# Antibody substitutions against Stage III sporulation protein D

The target is Stage III sporulation protein D from Clostridia.

Target sequence: MKEYICNRVIDSARFVIDSGCTVREAAAHFNISKSTVHTDLTKRLYSIDLSLYHEVRIILEKNLAERHIRGGESTKNKYLN

Starting antibody Fv, numbered sequentially along each chain: VH: QVQLVQSGAEVKKPGSSVKVSCKASGGTLNTYIISWVRQAPGQGLEWMGWIDPLFGPTNYAQKFQGRVIITADESSNTAYMELNSLKSEDTAVYYCAKIEILLDKVTGRFVGLVIDIWGQGTMVTVSS VL: DIVLTQTPLSLPVSLGDQASISCRSSQSLLDSNGYNALHWYLQKPGQSPKLLIYKASDRASGVPDRFSGSGSGTDFTLKISRVEAEDLGVYFCSQLNVDYPITFGAGTKLELK

Predicted structure:
């Protein structure tokens, strides 16, 4: 696997771990496609760093479980303050 | 409470294949990493491989590479282990097992994996 | 592969005895966070294994405090302070780390004299 791909995958993984963000938010942050970030974190990361893979897995699983709530209530929570 | 419920005992001939199922009950399979472990009669435990059902990656023990296929089906909440080219030494009880992902309570960082829940086991007998 | 060597392979006891089981690893199981990837299981006759101790010393839910695990790196011990009839069976140590295949010790049979 090429070095720039490994670096991109690790950078995306660390950003997700540090921020708890979604794949969409990470894609926007790095200015790359959602499908690229998803493949990086669910397939490529498994081959690069299994510890990071498991940490990212927990965050992505949580984000998927919260998707129904986020779709409606996430926008609402953004403006509460 | 999470339970792993396996398919029933099988008797197979040498050279054939077996496919053992493992259904999650009281939980969602995609939230677990599923491992397969076997135990020959009167023997110890031998790891075969695991799957992450959420994203699909597998890892197989070298001894079984090329003979074992581990899959998961989200719609049926079931994992499968298929062992091909069966030999008499493949006679064993086959277990599926749930792997728990361990995080540091303070930092939230990954600190390890542990098998915490085992299925009831499936006896596979290979005889001519 | 990481090899786990258990001693003894058979441990005859009387009820109420203290029991001690050793597990030695061919490589250090200590991770960079100070955690040991070493776990203990009990398999009673006709049953699947059940988790007793994880990360060398943490008791699983519902495990009585007469079970204790200790050790670090390559040398680990499981102790039972007062053996009860329900404690009889085969004890396995196991290592489980993301970087290595899962391996198990050969087992220690805890049995009545």

All structures and effects below come from a structural model, so they are plausible predictions that no experiment has checked.

## Around target R57 and H54

Q: The starting design is the first baseline, with H: marking heavy-chain residues, L: light-chain residues and no prefix the target's. H:Y32 makes a backbone hydrogen bond to R57, while H:D52 packs and forms a salt bridge with R57 and hydrogen-bonds to Y53. What follows from Y to V at position H:32 together with D to S at position H:52?

A: Predicted affinity is far lower, and the model finds no reliable placement for the antibody. Serine cannot balance the charge of R57, which is a likely cause, though the valine may contribute.

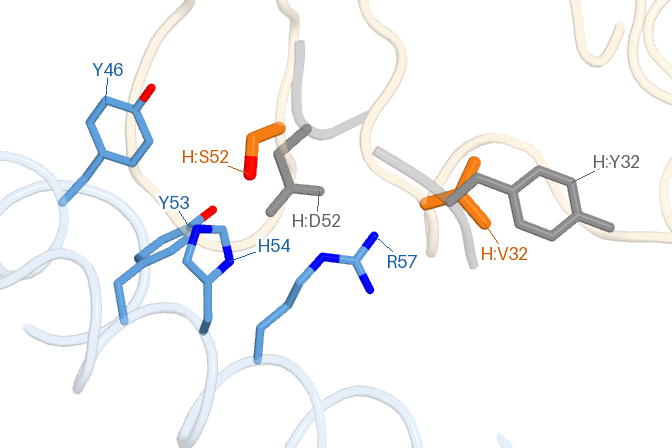
D to S at H:52 and Y to V at H:32, overlaid on the earlier pose near Y53 and R57, with old side chains gray, new ones orange and target residues blue. These views use one predicted model apiece and draw its polar contacts as dashes; the description keeps to bonds found in a majority of the models.

Q: H:I33 packs against R57, and H:I101, in CDR-H3, against H54 and I58. What about I to L at position H:33 with I to W at position H:101?

A: Predicted affinity is higher, and this mutant becomes the baseline. H:W101 lies against H54, R57 and I58 and hydrogen-bonds to H54, while H:L33 only grazes H54. Neighbors adjust: H:F110 gains I58 but loses its backbone bond to E55, and H:L103 loosens from I58. The broad indole ring plausibly suits this helical surface, although the substitutions are not tested separately.

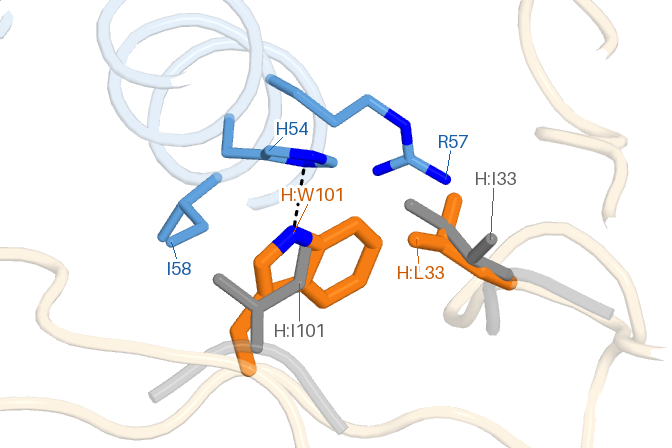
I to W at H:101 and I to L at H:33, with H54, R57 and I58.

Q: In this baseline, H:Y32 only brushes R57. What does Y to R at position H:32 do?

A: Predicted affinity is essentially unchanged, so the baseline stays. The arginine skims R57 and K78. With so little contact, even a positive charge near these basic residues seems to matter little.

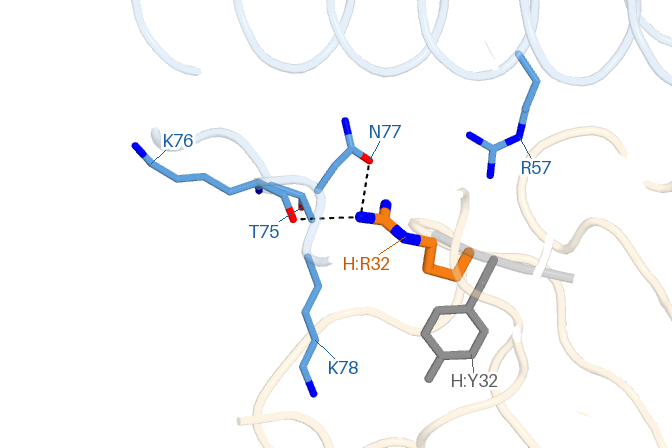
Y to R at H:32, near R57 and K78.

## The CDR-H2 tip and CDR-H3

Q: H:L54, at the tip of CDR-H2, rests on R57, E61 and L64. How does L to H at position H:54 fare?

A: The mutant has lower predicted affinity and is set aside. Histidine keeps only a faint touch on R57, and new packing by H:L103 on I58 and L:V98 on S51 does not compensate. A flat, polar ring probably fits poorly against L64 and the hydrocarbon stems of R57 and E61.

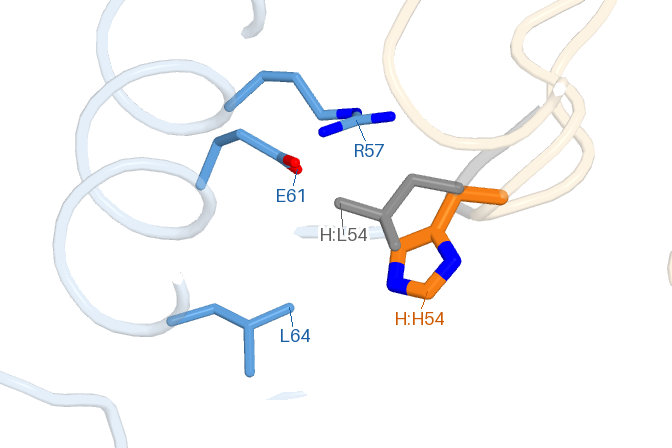
L to H at H:54, with R57, E61 and L64.

Q: H:L33 grazes H54, and H:F55 packs against T42, R57 and L60, with a backbone hydrogen bond to K43. What happens with L to V at position H:33 and F to W at position H:55?

A: Predicted affinity ends up much lower. H:V33 still grazes H54, and H:W55 keeps the phenylalanine's contacts and adds Y53, but H:L54 loses E61 and L64. The larger ring may push its neighbor out of place, though an effect of the valine cannot be excluded.

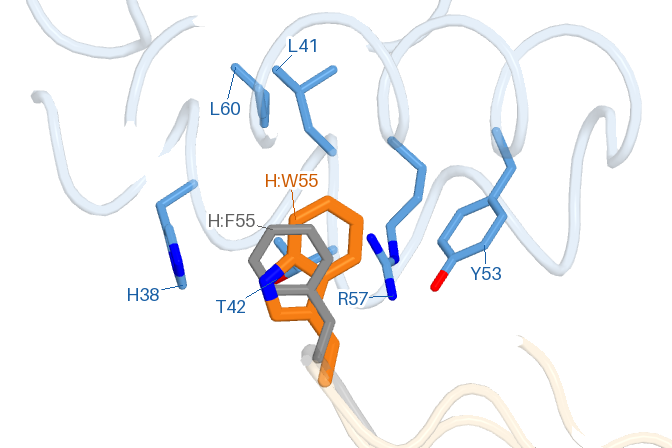
F to W at H:55, among T42, Y53, R57 and L60.

Q: H:W101 hydrogen-bonds to H54 and covers H54, R57 and I58, while H:L113 also leans on H54. What comes of W to F at position H:101 plus L to I at position H:113?

A: This pair gives lower predicted affinity. Phenylalanine packs against the same residues but has no side-chain group to form the hydrogen bond. H:I113 makes no lasting contact, and H:L54 slips off L64. A weaker hold on H54, from either substitution, is a reasonable explanation.

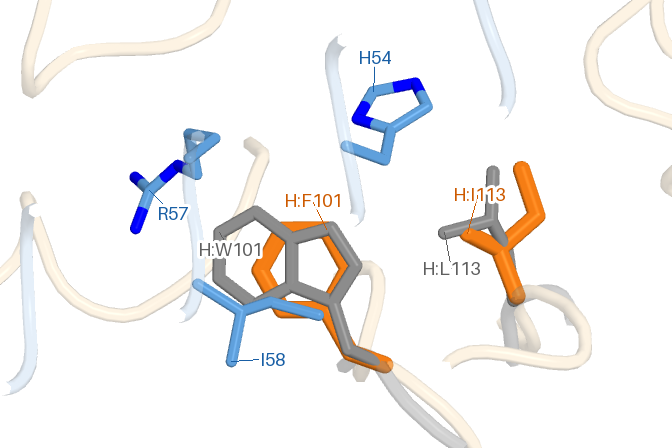
W to F at H:101 and L to I at H:113, beside H54, R57 and I58.

Q: H:N30 makes a backbone hydrogen bond to R57, and H:D52 engages both R57 and Y53. What is the effect of N to S at position H:30 with D to S at position H:52?

A: Predicted affinity is far lower, with no dependable pose. Serine at H:30 could in principle keep a backbone bond. Suspicion therefore falls on the missing aspartate, the substitution shared with the first mutant.

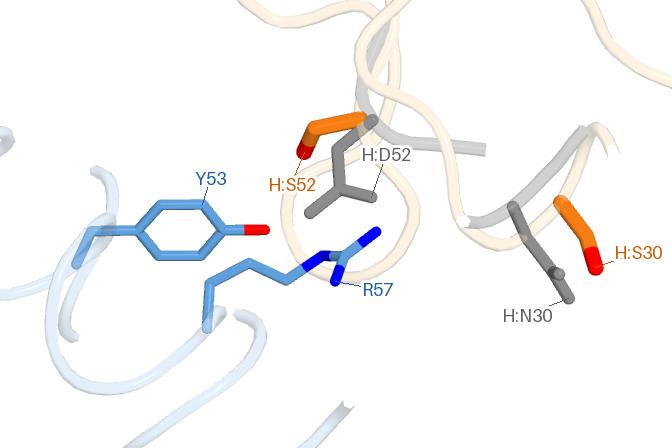
D to S at H:52 and N to S at H:30, overlaid on the earlier pose beside Y53 and R57.

Q: H:W101 supplies both ring packing and a hydrogen bond to H54. What about W to Y at position H:101 alone?

A: Predicted affinity holds about level, and tryptophan stays in the baseline. Tyrosine retains the hydrogen bond and the packing on H54, R57 and I58, suggesting that an aromatic ring with a polar group is what this site needs. H:L113 loses H54 at no evident cost, which also points to the hydrogen bond as the more important loss in the phenylalanine mutant.

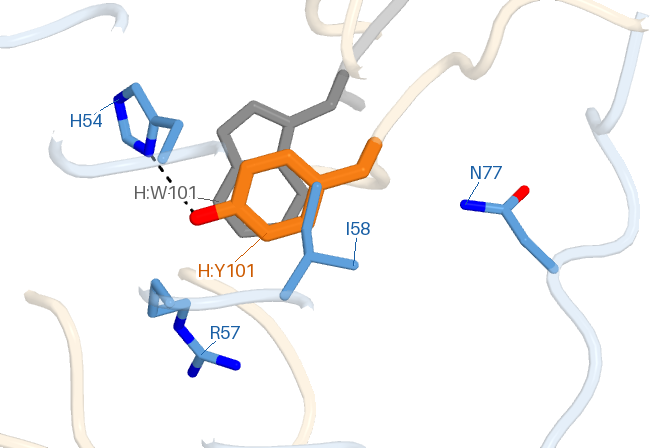
W to Y at H:101, with H54, R57 and I58.

Q: H:L54 sits on R57, E61 and L64, whereas H:L103 hardly reaches I58. How do L to N at position H:54 and L to F at position H:103 fare together?

A: The model predicts much lower affinity and cannot settle on a pose. A small, polar asparagine probably gives up the leucine's nonpolar packing, although the added bulk at H:103 could also interfere.

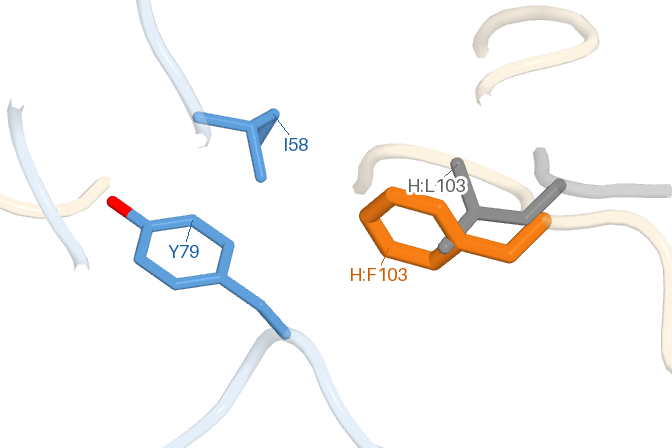
L to F at H:103, near I58 and Y79.

Q: The patch under H:L54 includes charged R57 and E61 as well as L64. What does L to E at position H:54 do?

A: Predicted affinity is far lower, and again no trustworthy pose emerges. Glutamate might pair with R57, but it would also bring a negative charge close to E61 and H:D52. That repulsion and the loss of a nonpolar surface are likely causes.

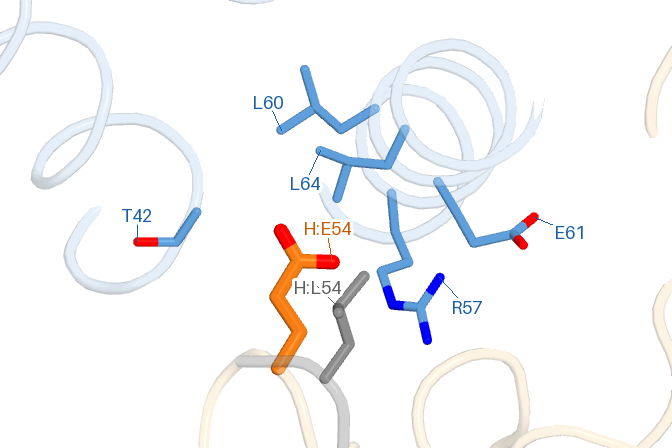
L to E at H:54, overlaid on the earlier pose near R57, E61 and L64.

Q: Isoleucine is an isomer of the leucine that packs on R57, E61 and L64. What follows from L to I at position H:54?

A: Much lower affinity is predicted. H:I54 keeps only R57, and H:T31 also loses E61. Isoleucine branches closer to the backbone, which may alter the loop or shorten its reach along the helix. Being hydrophobic is evidently not enough, and leucine's shape seems to matter too.

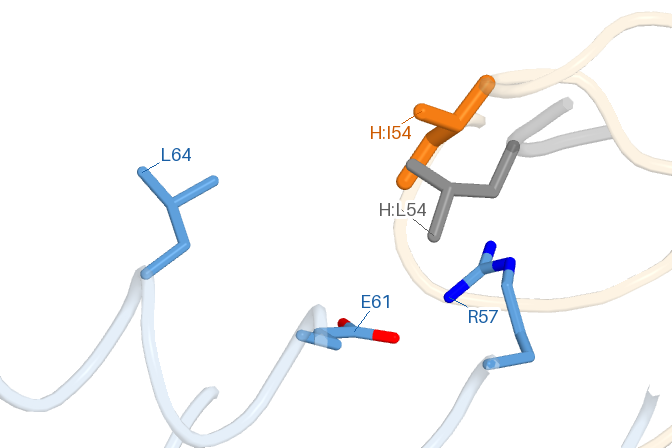
L to I at H:54, with R57, E61 and L64.

## The Y46 side and the flanks of CDR-H3

Q: H:T58 makes a backbone hydrogen bond to Y46, and L:V98, in CDR-L3, packs against H54. What happens with T to A at position H:58 and V to A at position L:98?

A: Predicted affinity is far lower. The antibody shifts on the target, leaving H:A58 without steady contact and L:A98 against Y46 and L50. H:T31 loses E61, H:L54 loses L64, and H:F55 loses its bond to K43. Alanine can still make backbone bonds, so the harm is probably indirect, with one or both original side chains helping to set the docking position.

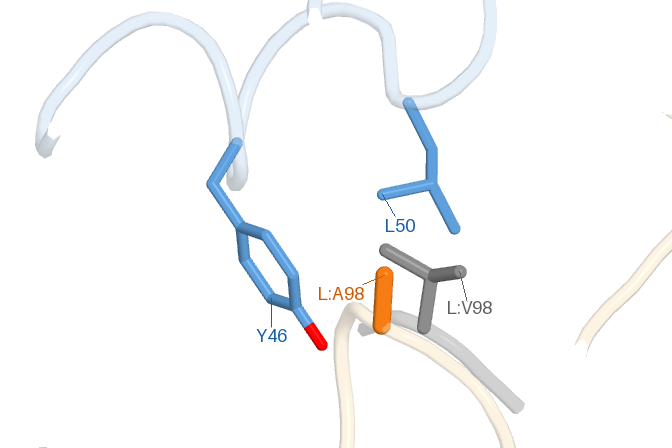
V to A at L:98 near Y46 and L50, with the old binder overlaid on the new pose.

Q: H:W101 bonds to H54 and packs on H54, R57 and I58, while H:R109 forms a salt bridge with E55. What about W to L at position H:101 with R to F at position H:109?

A: The result is far lower predicted affinity. H:L101 keeps I58 but gives up H54 and R57, instead touching Y79 and bonding backbone to backbone with L80 near the target's C-terminus. H:F109 scarcely meets E55. Losing the polar ring, the charge pair or both could account for the drop.

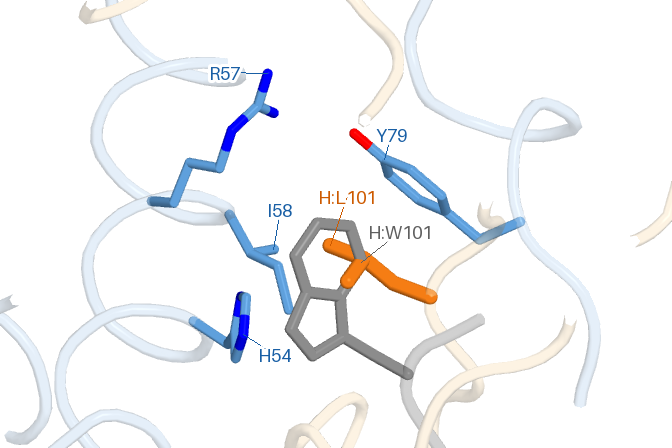
W to L at H:101, with H54, R57, I58 and Y79.

Q: H:Y32 brushes R57, and H:E100 has no steady contact with the target. What comes of Y to F at position H:32 plus E to G at position H:100?

A: Higher affinity is predicted, and both substitutions enter the baseline. H:F32 still only brushes R57 and H:G100 makes no lasting contact, so the contacts do not explain the gain. Glycine might help the loop position H:W101, but that is speculation.

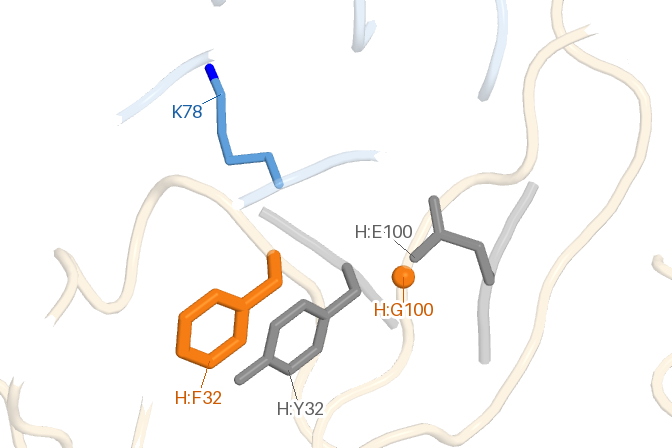
E to G at H:100 and Y to F at H:32, near K78.

Q: H:P57, in CDR-H2, packs against Y46 and Y53. How does P to N at position H:57 fare?

A: Predicted affinity is higher, making this mutant the baseline. Asparagine keeps the packing on Y46 and hydrogen-bonds to Y53 and the backbone of T42. Its amide can both donate and accept hydrogen bonds, so it probably satisfies polar groups that proline's ring could not.

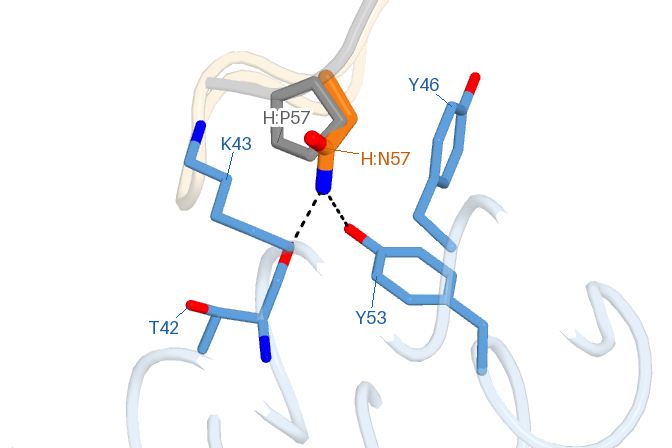
P to N at H:57, among T42, K43, Y46 and Y53.

## The rim and the CDR-H2 core

Q: L:D99 makes no steady contact with the target. What does D to N at position L:99 do?

A: Predicted affinity barely moves, and the baseline stands. L:N99 lightly touches L50, while L:V98 picks up packing on H54 and H:W50 loses it. The charge at this edge position appears unimportant.

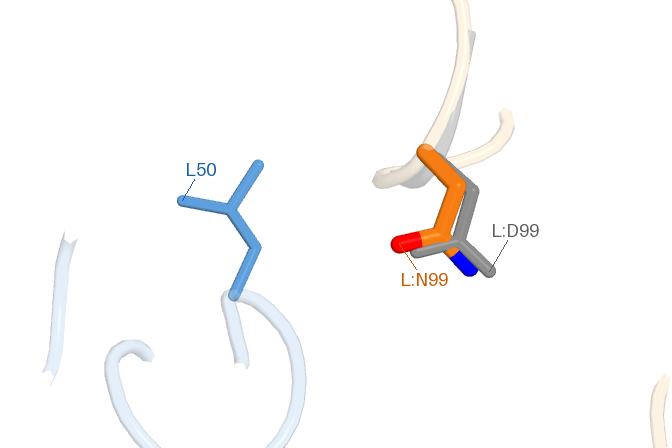
D to N at L:99 near L50, with the old binder overlaid on the new pose.

Q: Neither H:L29 nor H:V111 touches the target consistently. What follows from L to I at position H:29 with V to L at position H:111?

A: Predicted affinity is about the same, so neither is adopted. Both new residues stay off the target, although L:V98 gains contact with H54. These conservative swaps presumably leave the binding surface much as it was.

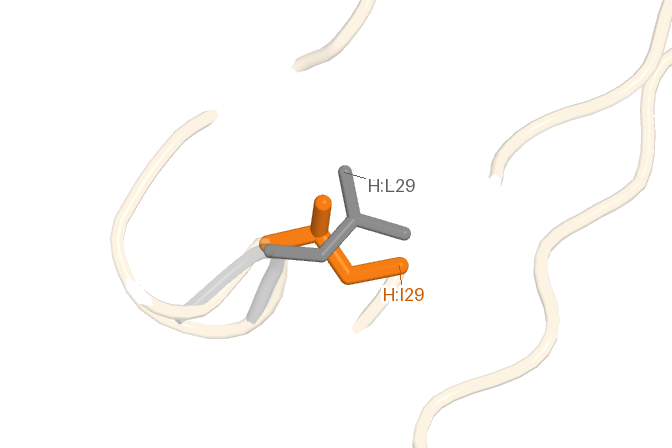
L to I at H:29, with no target residue close enough to draw.

Q: H:D52 pairs with R57 and bonds to Y53, and H:F55 packs on T42, R57 and L60, with its backbone bond to K43. What about D to L at position H:52 with F to M at position H:55?

A: Predicted affinity is far lower, and the model offers no reliable pose. Leucine can form neither the salt bridge nor the side-chain hydrogen bond, and methionine replaces a rigid ring with a flexible chain. Every mutant lacking H:D52 loses its pose, though each also carries another substitution.

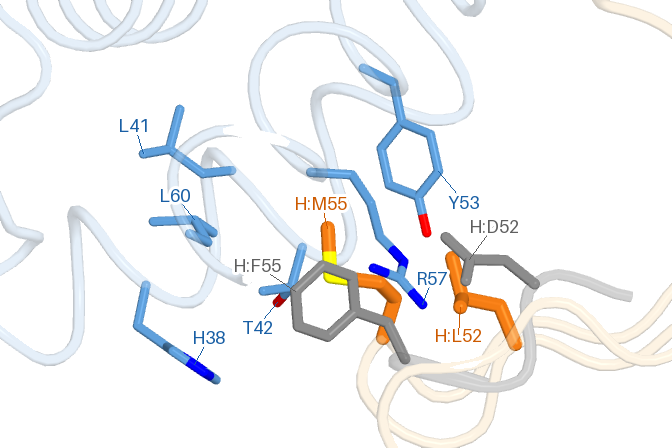
F to M at H:55 and D to L at H:52, with T42, Y53, R57 and L60.

## What the target wants from a binder

The best design carries H:F32, H:L33, H:N57, H:G100 and H:W101. Its predicted affinity is far higher than the starting design's, and its modelled interface is well defined.

Final sequence: VH: QVQLVQSGAEVKKPGSSVKVSCKASGGTLNTFLISWVRQAPGQGLEWMGWIDPLFGNTNYAQKFQGRVIITADESSNTAYMELNSLKSEDTAVYYCAKIGWLLDKVTGRFVGLVIDIWGQGTMVTVSS VL: DIVLTQTPLSLPVSLGDQASISCRSSQSLLDSNGYNALHWYLQKPGQSPKLLIYKASDRASGVPDRFSGSGSGTDFTLKISRVEAEDLGVYFCSQLNVDYPITFGAGTKLELK

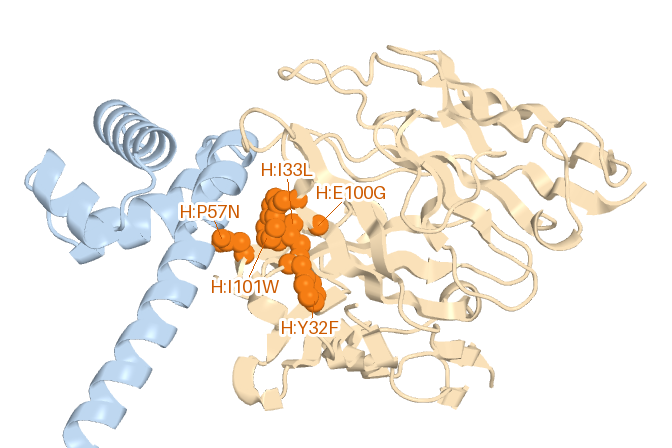
The final complex, with the target pale blue, the binder pale orange and side chains that differ from the start as orange spheres.

The predictions favor a heavy-chain grip on the helical face around target H54 and R57. In CDR-H2, that means aspartate at H:52 for R57 and Y53, leucine at H:54 reaching E61 and L64, and probably phenylalanine at H:55 against T42 and L60. Asparagine at H:57 supplies hydrogen bonds to T42 and Y53, while H:W50 and the H:T58 backbone bond to Y46.

In CDR-H3, the model prefers an aromatic residue at H:101 that can hydrogen-bond to H54, with tryptophan and tyrosine about equal. H:R109 pairs with E55, and H:F110 covers H54, E55 and I58, though neither is tested alone. H:F32 and H:G100 are favored as a pair, and the peripheral positions H:29, H:111 and L:99 tolerate the mild changes tried.

The predictions argue most directly against polar, charged or beta-branched replacements for H:L54. With less certainty, because the evidence comes from paired substitutions, they also discourage removing the charge at H:52, enlarging H:55, putting a purely nonpolar side chain at H:101, and trimming H:T58 and L:V98 together.